Shaping a minibinder for a bacterial DUF1934 domain-containing protein

Target sequence: MEENYLISIRGRQMVNDQTSEIEVTAFGSYIKKNGKRFITYKEYDKDTNHSQTSVLKVEDSRCITLMRGGMDGTRLILENGKRHMCQYSTEYGQMMLGVYTSNVDNQLTDEGGRLIVNYTLDLNANLSSVNQIYITVKEVDHKNVKIRTAGKGPAAAGNPVSHSQSAGSAGAACQ

Starting binder, 63 residues: LSEMRKILSSLSGTESYKKAKEFTREVVKKKLPNISPEELDKRSIDLLELVYLNIGNPGYSSN

Predicted complex (target, then binder):
Amino acid sequence: MEENYLISIRGRQMVNDQTSEIEVTAFGSYIKKNGKRFITYKEYDKDTNHSQTSVLKVEDSRCITLMRGGMDGTRLILENGKRHMCQYSTEYGQMMLGVYTSNVDNQLTDEGGRLIVNYTLDLNANLSSVNQIYITVKEVDHKNVKIRTAGKGPAAAGNPVSHSQSAGSAGAACQ
Amino acid sequence: LSEMRKILSSLSGTESYKKAKEFTREVVKKKLPNISPEELDKRSIDLLELVYLNIGNPGYSSN
């Protein structure tokens, strides 16, 4: 699949009334398959100096699955109104996280759009965080010769140009 | 990234933080049963921070 979409992800996380925000933009794929939608993008893992694929599987209008690192990786199930014990892979083995999803606002179409998810994360029912993610998916216009990558904040090095087919091949994206 | 670490550090005295850290401590201890108490404490805190840095932001691009 060509990386013909601009994926913008903004996360807001609150723990005990203190808030942190992160914003990431990357080129990725938007795949429509068997009535489901898949948002894929690459991230750069500084600890391994390796790119890592993240997949957001939109199961239906009310359920999202986030996957990183394949079957032994991180798998979050964000199902509207439900709490799931989700797998998180660490260098020390697997651990289970409590994830409760209060709302899924799914405004995705075959052309792209917006997805907003509100969920909480806890460690064995402790230190709960309240999280909101905003995701936009926009098809890249190949006739637009200027496409800027806005990877600011801690993820600004998320595209260290080791993956030339993402924004790096964008020198051809408007070509 | 450092902002979430500062937030979590500011909560280190709370009961909820201590219980969450005990959870990550058990994960580390299970893998490294002979780890020194000082190194166990450090790795338990690091793992706790990584959870919120990685899981709280699905667009997070390593570290």
């Amino acid at each position: 699949m060509e990386e013909n979409y601009l994926i913008s992800i903004r996360g807001r996380q609150m723990v005990n009334d203190q808030t942190s925000e992160i914003e990431v933009t990357a080129f990725g794929s938007y795949i429509k398959k068997n009535g489901k939608r898949f948002i894929t993008y690459k991230e750069y893992d500084k600890d391994t100096n390796h790119s890592q694929t993240s997949v957001l599987k939109v199961e239906d209008s009310r359920c999202i699955t986030l996957m990183r690192g394949g079957m032994d990786g991180t798998r979050l199930i964000l199902e509207n109104g439900k709490r799931h014990m989700c797998q998180y892979s660490t260098e020390y083995g697997q651990m289970m996280l409590g994830v409760y999803t209060s709302n899924v606002d799914n405004q995705l179409t075959d052309e792209g759009g917006r997805l907003i998810v509100n969920y909480t994360l806890d460690l064995n029912a402790n230190l709960s965080s309240v999280n909101q993610i905003y995701i936009t998916v926009k098809e890249v216009d190949h006739k637009n010769v200027k496409i800027r990558t806005a990877g600011k904040g801690p993820a600004a090095a998320g595209n260290p140009v080791s993956h030339s087919q993402s924004a790096g091949s964008a020198g051809a994206a408007c070509q | 990234l450092s902002e979430m670490r500062k937030i979590l550090s500011s909560l280190s005295g709370t009961e909820s933080y201590k219980k969450a850290k005990e959870f990550t401590r058990e994960v580390v201890k299970k893998k490294l049963p002979n780890i020194s108490p000082e190194e166990l404490d450090k790795r338990s805190i690091d793992l706790l921070e990584l959870v919120y840095l990685n899981i709280g932001n699905p667009g997070y691009s390593s570290n």

The site lies across the target's strands and neighbouring loops. The binder's first helix rests near target Gln13, Val15 and Gln18, and its second against the loops carrying Tyr92 and Leu123 to Leu127. Its third helix meets a largely hydrophobic surface including target Leu76, Tyr88, Met95, Leu97 and Leu121, and its tail reaches target Ile22 and Glu43.

None of these binders has been made or assayed, so every structure and outcome is computed. All mutations are in the binder. Each variant is built on and compared with the working design, the best so far, which is initially the starting binder.

1. What do S16E and F23V do together? Result: The pair is predicted to be tolerated, with essentially no change, and is not kept. Glu16 preserves the serine's hydrogen bond to the backbone of target Leu127. The smaller Val23 holds target Leu123 but gives up Met95 and Asn124, suggesting that an aromatic ring is dispensable here.

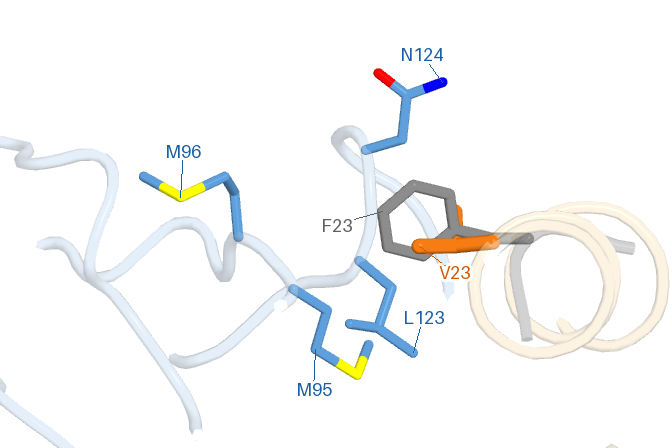
F23V near target Met95, Leu123 and Asn124, with the old side chain gray, the new one orange and target residues blue. Each close-up shows one of several predicted models, with close polar atoms joined by dashes; the text follows the consensus of the predictions, so the two can differ.

2. How does the binder fare with L32Y, R43M and Y52T? Result: It is predicted to bind far worse, and the variant is dropped. Binder Leu32 and Arg43 originally meet target Tyr92, while Tyr52 lies against target Gln13, Leu121, Leu123, Leu127 and Ser129. Threonine probably cannot span that surface, but the variant has no reliable placement from which to read new contacts.

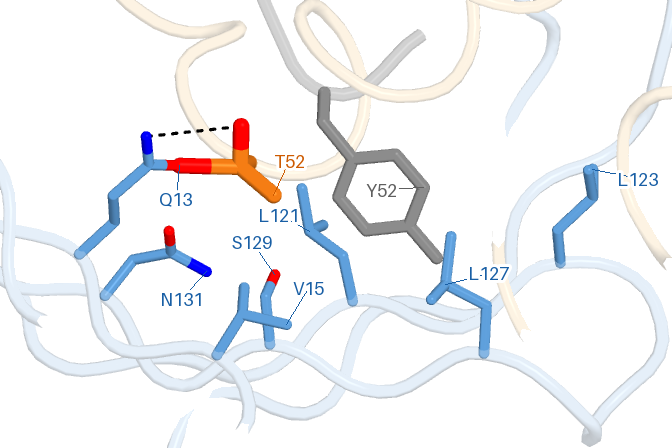
Y52T beside target Gln13, Leu121, Leu123 and Leu127.

3. What follows from L11Y, L47K and Y52E? Result: The modelled interface deteriorates severely, so the working design stands. Again the binding geometry is uncertain. Binder Leu11 originally touches target Val15 and Asn16, and Leu47 touches Thr90 and Met95. Charges at positions 47 and 52 may be costly to bury against these largely nonpolar surfaces.

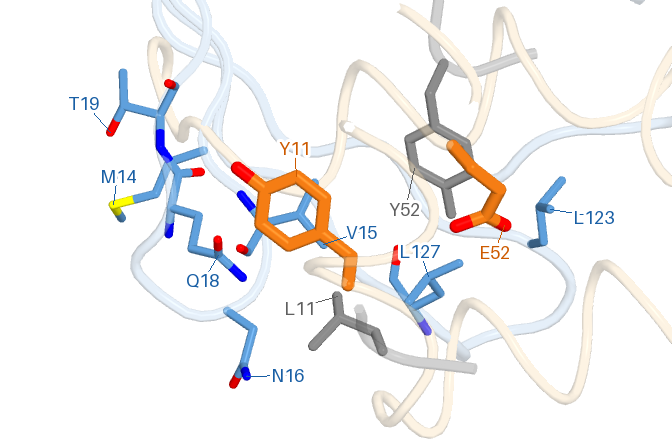
Y52E and L11Y, overlaid on the earlier pose, with target Val15, Asn16, Leu123 and Leu127.

4. What is the effect of K19Q, F23H and V28S? Result: This set is expected to reduce affinity and is discarded. Gln19 still meets target Asn126, but His23 keeps only Asn124, losing Met95 and Leu123. Ser28 hardly reaches target Tyr92, and binder Arg43 loses its hydrogen bond to that residue. Polar replacements seem to cover these hydrophobic groups poorly.

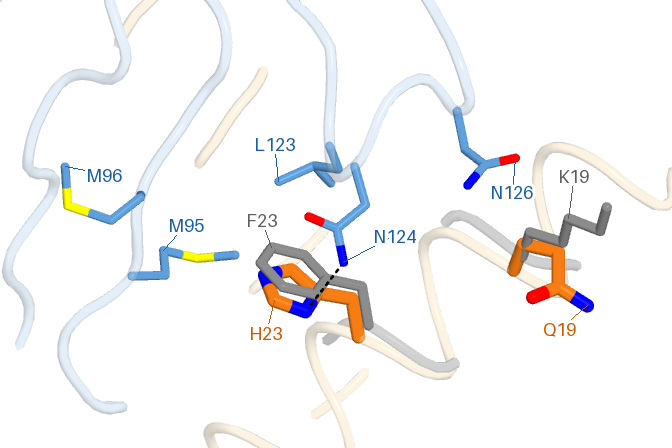
F23H and K19Q near target Met95, Leu123, Asn124 and Asn126.

5. How do S16E, L50Q and I55M compare? Result: The variant is predicted to bind better and becomes the working design. Met55 retains isoleucine's contacts with target Leu76, Tyr88, Leu97 and Leu121 and adds Thr74, so its longer, flexible chain may fit this pocket more fully. Glu16 keeps the hydrogen bond to target Leu127 and also leans against it. Gln50, like leucine, only grazes target Tyr88.

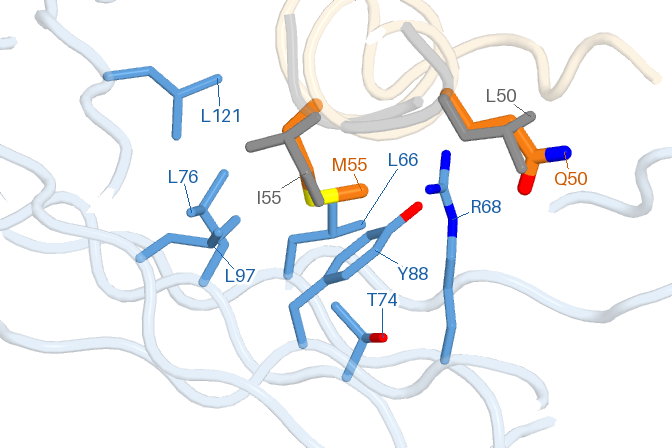
I55M and L50Q with target Thr74, Leu76, Tyr88, Leu97 and Leu121.

6. What happens with M4L and N54D? Result: The pair is expected to enhance affinity, and both are carried forward. Leu4 keeps target Gln13 but loses Val15 and Ser20. Asp54 retains the hydrogen bond to target Tyr88 and now also rests against it, while binder Gln50 gains a backbone hydrogen bond there. A closer fit around Tyr88 may outweigh the losses.

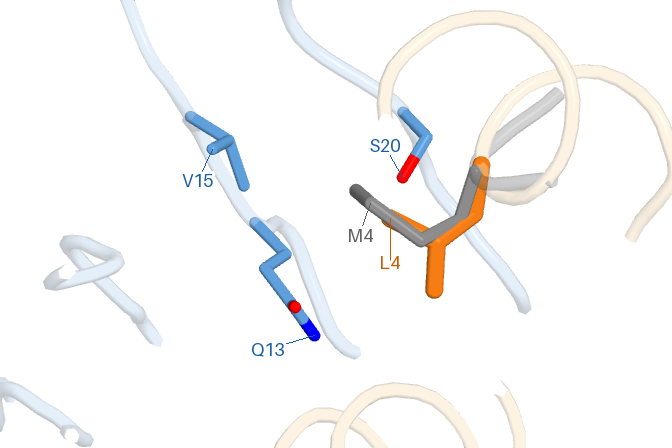
M4L beside target Gln13, Val15 and Ser20.

7. What do L1M, F23V and S62P bring? Result: The modelled interface improves, making this the working design. Neither Met1 nor Pro62 touches the target consistently, and Val23 again keeps only target Leu123. Binder Ala20 gains contact with target Asn126, and Tyr52 gains a hydrogen bond to its backbone, though other contacts disappear. The benefit may be indirect, since F23V accompanied no gain in variant 1.

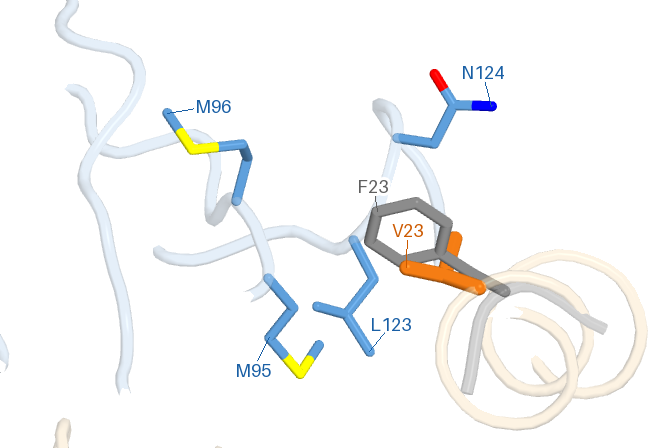
F23V with target Met95, Leu123 and Asn124.

8. Where do I7E, E16H and G56A lead? Result: They are expected to hurt and are not adopted. Glu7 trades target Thr19 for a hydrogen bond to Asn16. His16 bonds to target Asn126 instead of the Leu127 backbone, and Ala56 meets Gln13. Binder Leu8 and Leu11 both leave target Val15, a hydrophobic loss that the new contacts may not repay.

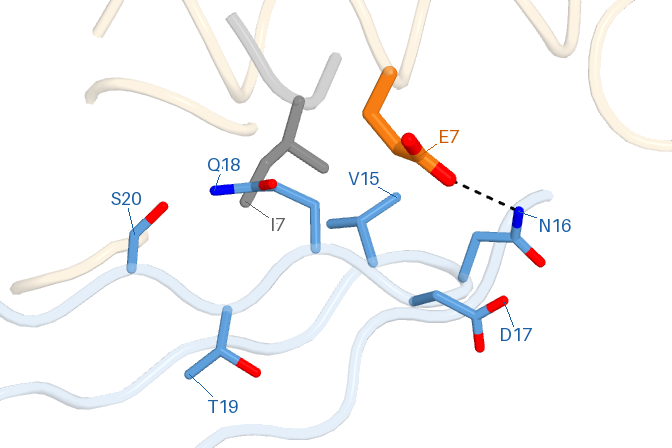
I7E near target Asn16, Gln18 and Thr19.

9. What changes with V23T, R43K and M55L? Result: Binding is predicted to be worse, and the working design remains. Although chemically conservative, each mutation gives something up. Thr23 scarcely contacts target Leu123, Lys43 lacks arginine's hydrogen bond to target Tyr92, and Leu55 no longer reaches target Thr74. Any of these could contribute.

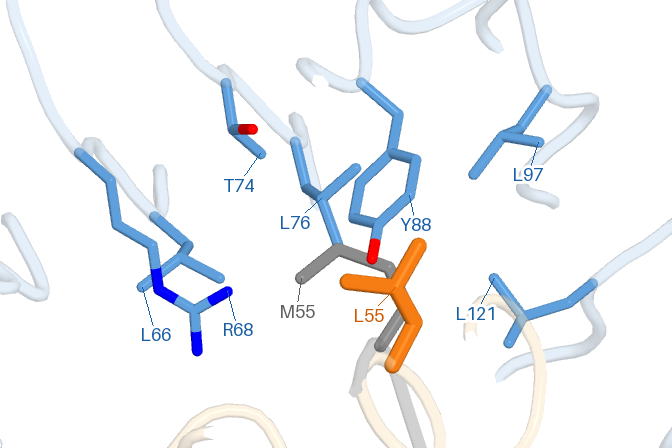
M55L among target Thr74, Leu76, Tyr88 and Leu97.

10. How does the design respond to E16S and P58D? Result: The pair is predicted to be very damaging and is dropped. Ser16 preserves the hydrogen bond to target Leu127. Pro58 sits against target Ile9 and Ile133, whereas Asp58 only brushes Ile22, and the binder shifts position. Replacing a rigid, nonpolar ring with a charge beside two isoleucines is the likelier cause.

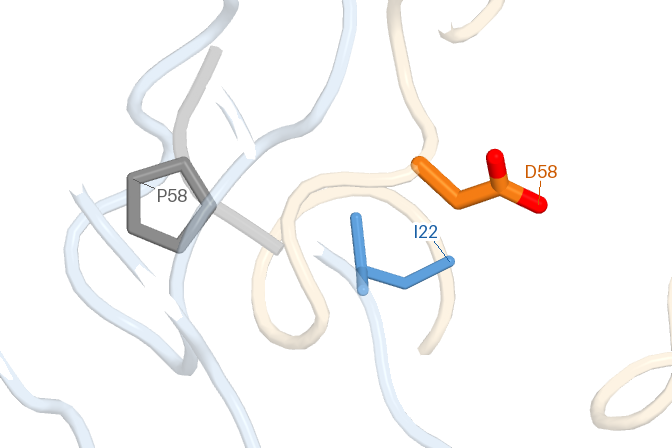
P58D near target Ile22, with the old binder overlaid on the new pose.

11. What comes of V51I, G56F and G59A? Result: This variant is predicted to bind much worse and is set aside. Ile51 adds target Leu123, and Phe56 reaches target Leu66, Leu78, Tyr119 and Ile133. However, Ala59 loses glycine's backbone hydrogen bond to target Glu43, and binder Leu47 leaves target Met95. The two glycines may permit a close approach that larger residues disturb.

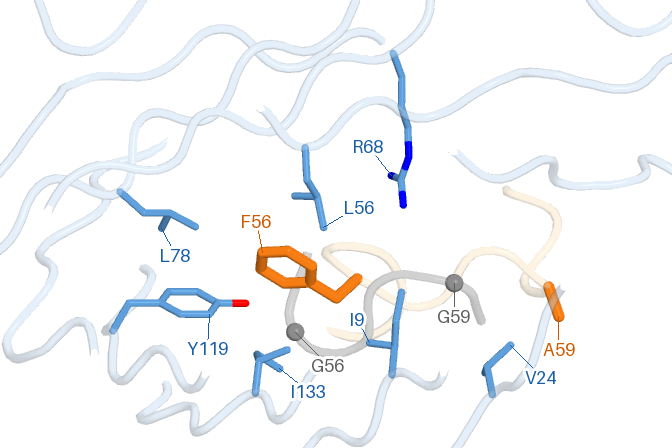
G56F and G59A with target Val24, Leu78, Tyr119 and Ile133, the old binder overlaid on the new pose.

12. How do L4I, Q50D and M55F perform? Result: They are expected to reduce affinity, so none is kept. Ile4 still meets target Gln13. The shorter Asp50 loses glutamine's hydrogen bond to target Tyr88, and Phe55 occupies the pocket without touching target Thr74. The binder's first helix also loses target Val15 and Thr19, so the cost may be spread out.

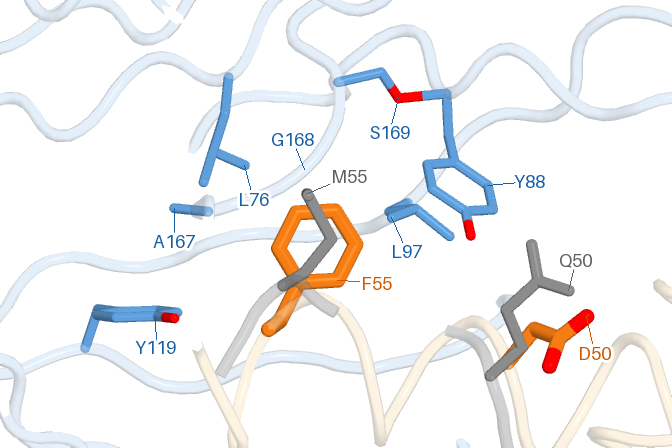
M55F and Q50D beside target Leu76, Tyr88, Leu97 and Tyr119.

13. What about Y52L with G59A? Result: The modelled interface deteriorates sharply, and the variant is discarded. Leu52 keeps its backbone hydrogen bond to target Gln13 but loses tyrosine's contacts with Leu123, Leu127 and Ser129 and its bonds to the Asn126 and Leu127 backbone. Leucine has neither the reach nor the hydroxyl. Ala59 touches target Ile9 but again lacks the Glu43 bond, so both mutations are suspect.

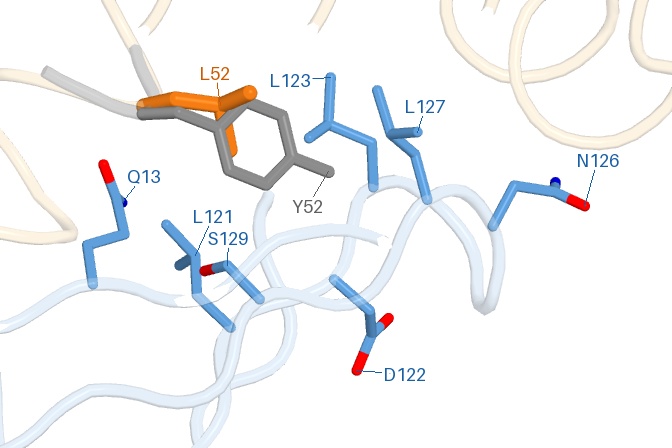
Y52L with target Gln13, Leu123, Asn126, Leu127 and Ser129.

14. What is the outcome of Q50L, Y52M and L53Y? Result: The set is expected to hurt greatly and is not adopted. Met52 still reaches target Leu127, but its side chain cannot reproduce tyrosine's hydrogen bonds. Leu50 forfeits the bond to target Tyr88. Tyr53 gains contact with target Ile22, apparently too little to compensate.

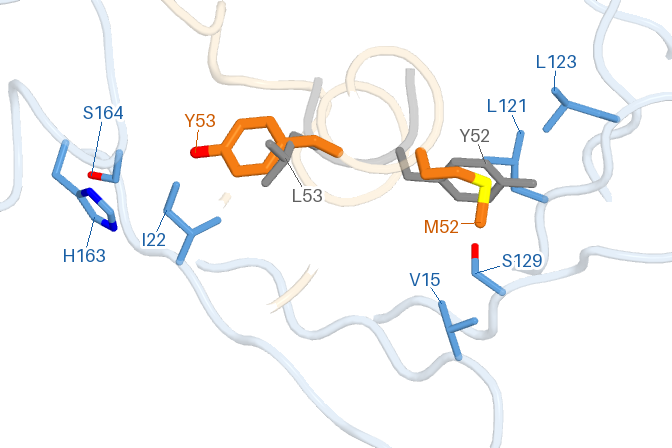
Y52M and L53Y near target Ile22, Leu121, Leu123 and Ser129.

15. What do L4I, M55A and Y60F produce? Result: The variant is predicted to bind worse, leaving the working design unchanged. Ile4 retains target Gln13. Ala55 keeps target Tyr88 and Leu121 but loses Thr74, Leu76 and Leu97, probably leaving the pocket underfilled. Phe60 holds target Ile22 but not Val24.

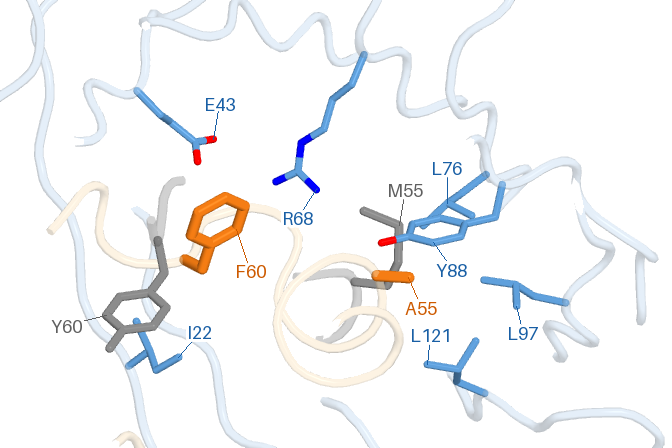
M55A and Y60F with target Ile22, Leu76, Tyr88, Leu97 and Leu121.

16. What do V51I and Y60F do as a pair? Result: They are expected to reduce affinity and are dropped. Ile51 again adds target Leu123, while Phe60 leaves target Ile22 for a surface comprising Ile9, Val24, Ala26, Tyr41 and Glu43. Binder Leu8 loses target Val15 and Leu127, and Leu47 loses Met95. With gains and losses mixed, the contacts do not clearly explain the decline.

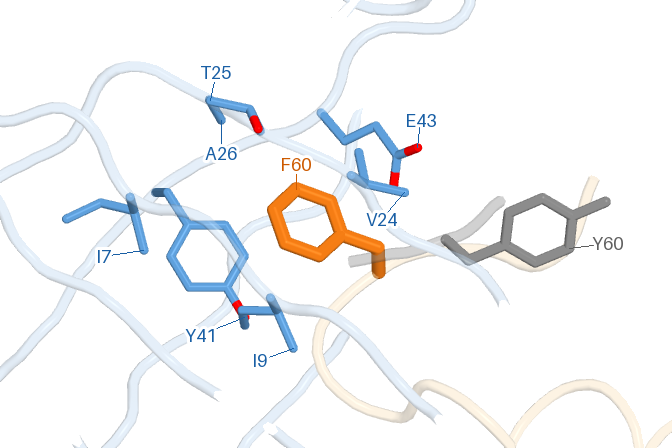
Y60F among target Ile9, Val24, Ala26, Tyr41 and Glu43.

The best design overall is variant 7, which carries L1M, M4L, S16E, F23V, L50Q, N54D, I55M and S62P. It is predicted to bind far better than the starting binder, with a confidently modelled interface.

Final binder: MSELRKILSSLSGTEEYKKAKEVTREVVKKKLPNISPEELDKRSIDLLEQVYLDMGNPGYSPN

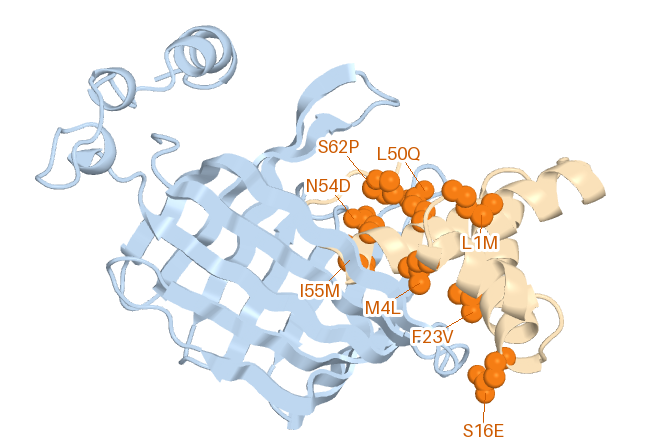
The final complex, with the target pale blue, the binder pale orange and side chains that differ from the start as orange spheres.

What does this target want from a binder? Because mutations came in groups, preferences at single positions remain inferences. The predictions favor an interface centred on the binder's third helix. Tyr52 offers a ring for target Leu123 and Leu127 and a hydroxyl for the loop backbone; every variant replacing it is predicted to bind far worse. Flexible, hydrophobic Met55 suits the pocket lined by target Thr74, Leu76, Tyr88, Leu97 and Leu121, with nonpolar Leu47 and Val51 covering target Met95. Polar Gln50 and Asp54 hydrogen-bond to target Tyr88, and Asp54 also forms a salt bridge with target Arg68, despite the nearby like charge of target Glu43.

Around this core, the predictions favor hydrophobic binder residues at 8 and 11 for target Val15 and at 23 for Leu123, with Arg43 bonding to target Tyr92. They also favor keeping binder Gly56, Pro58, Gly59 and Tyr60. They weigh against charges at 47, 52 or 58, polar residues at 23, and side chains in place of the two glycines, even where these add contacts.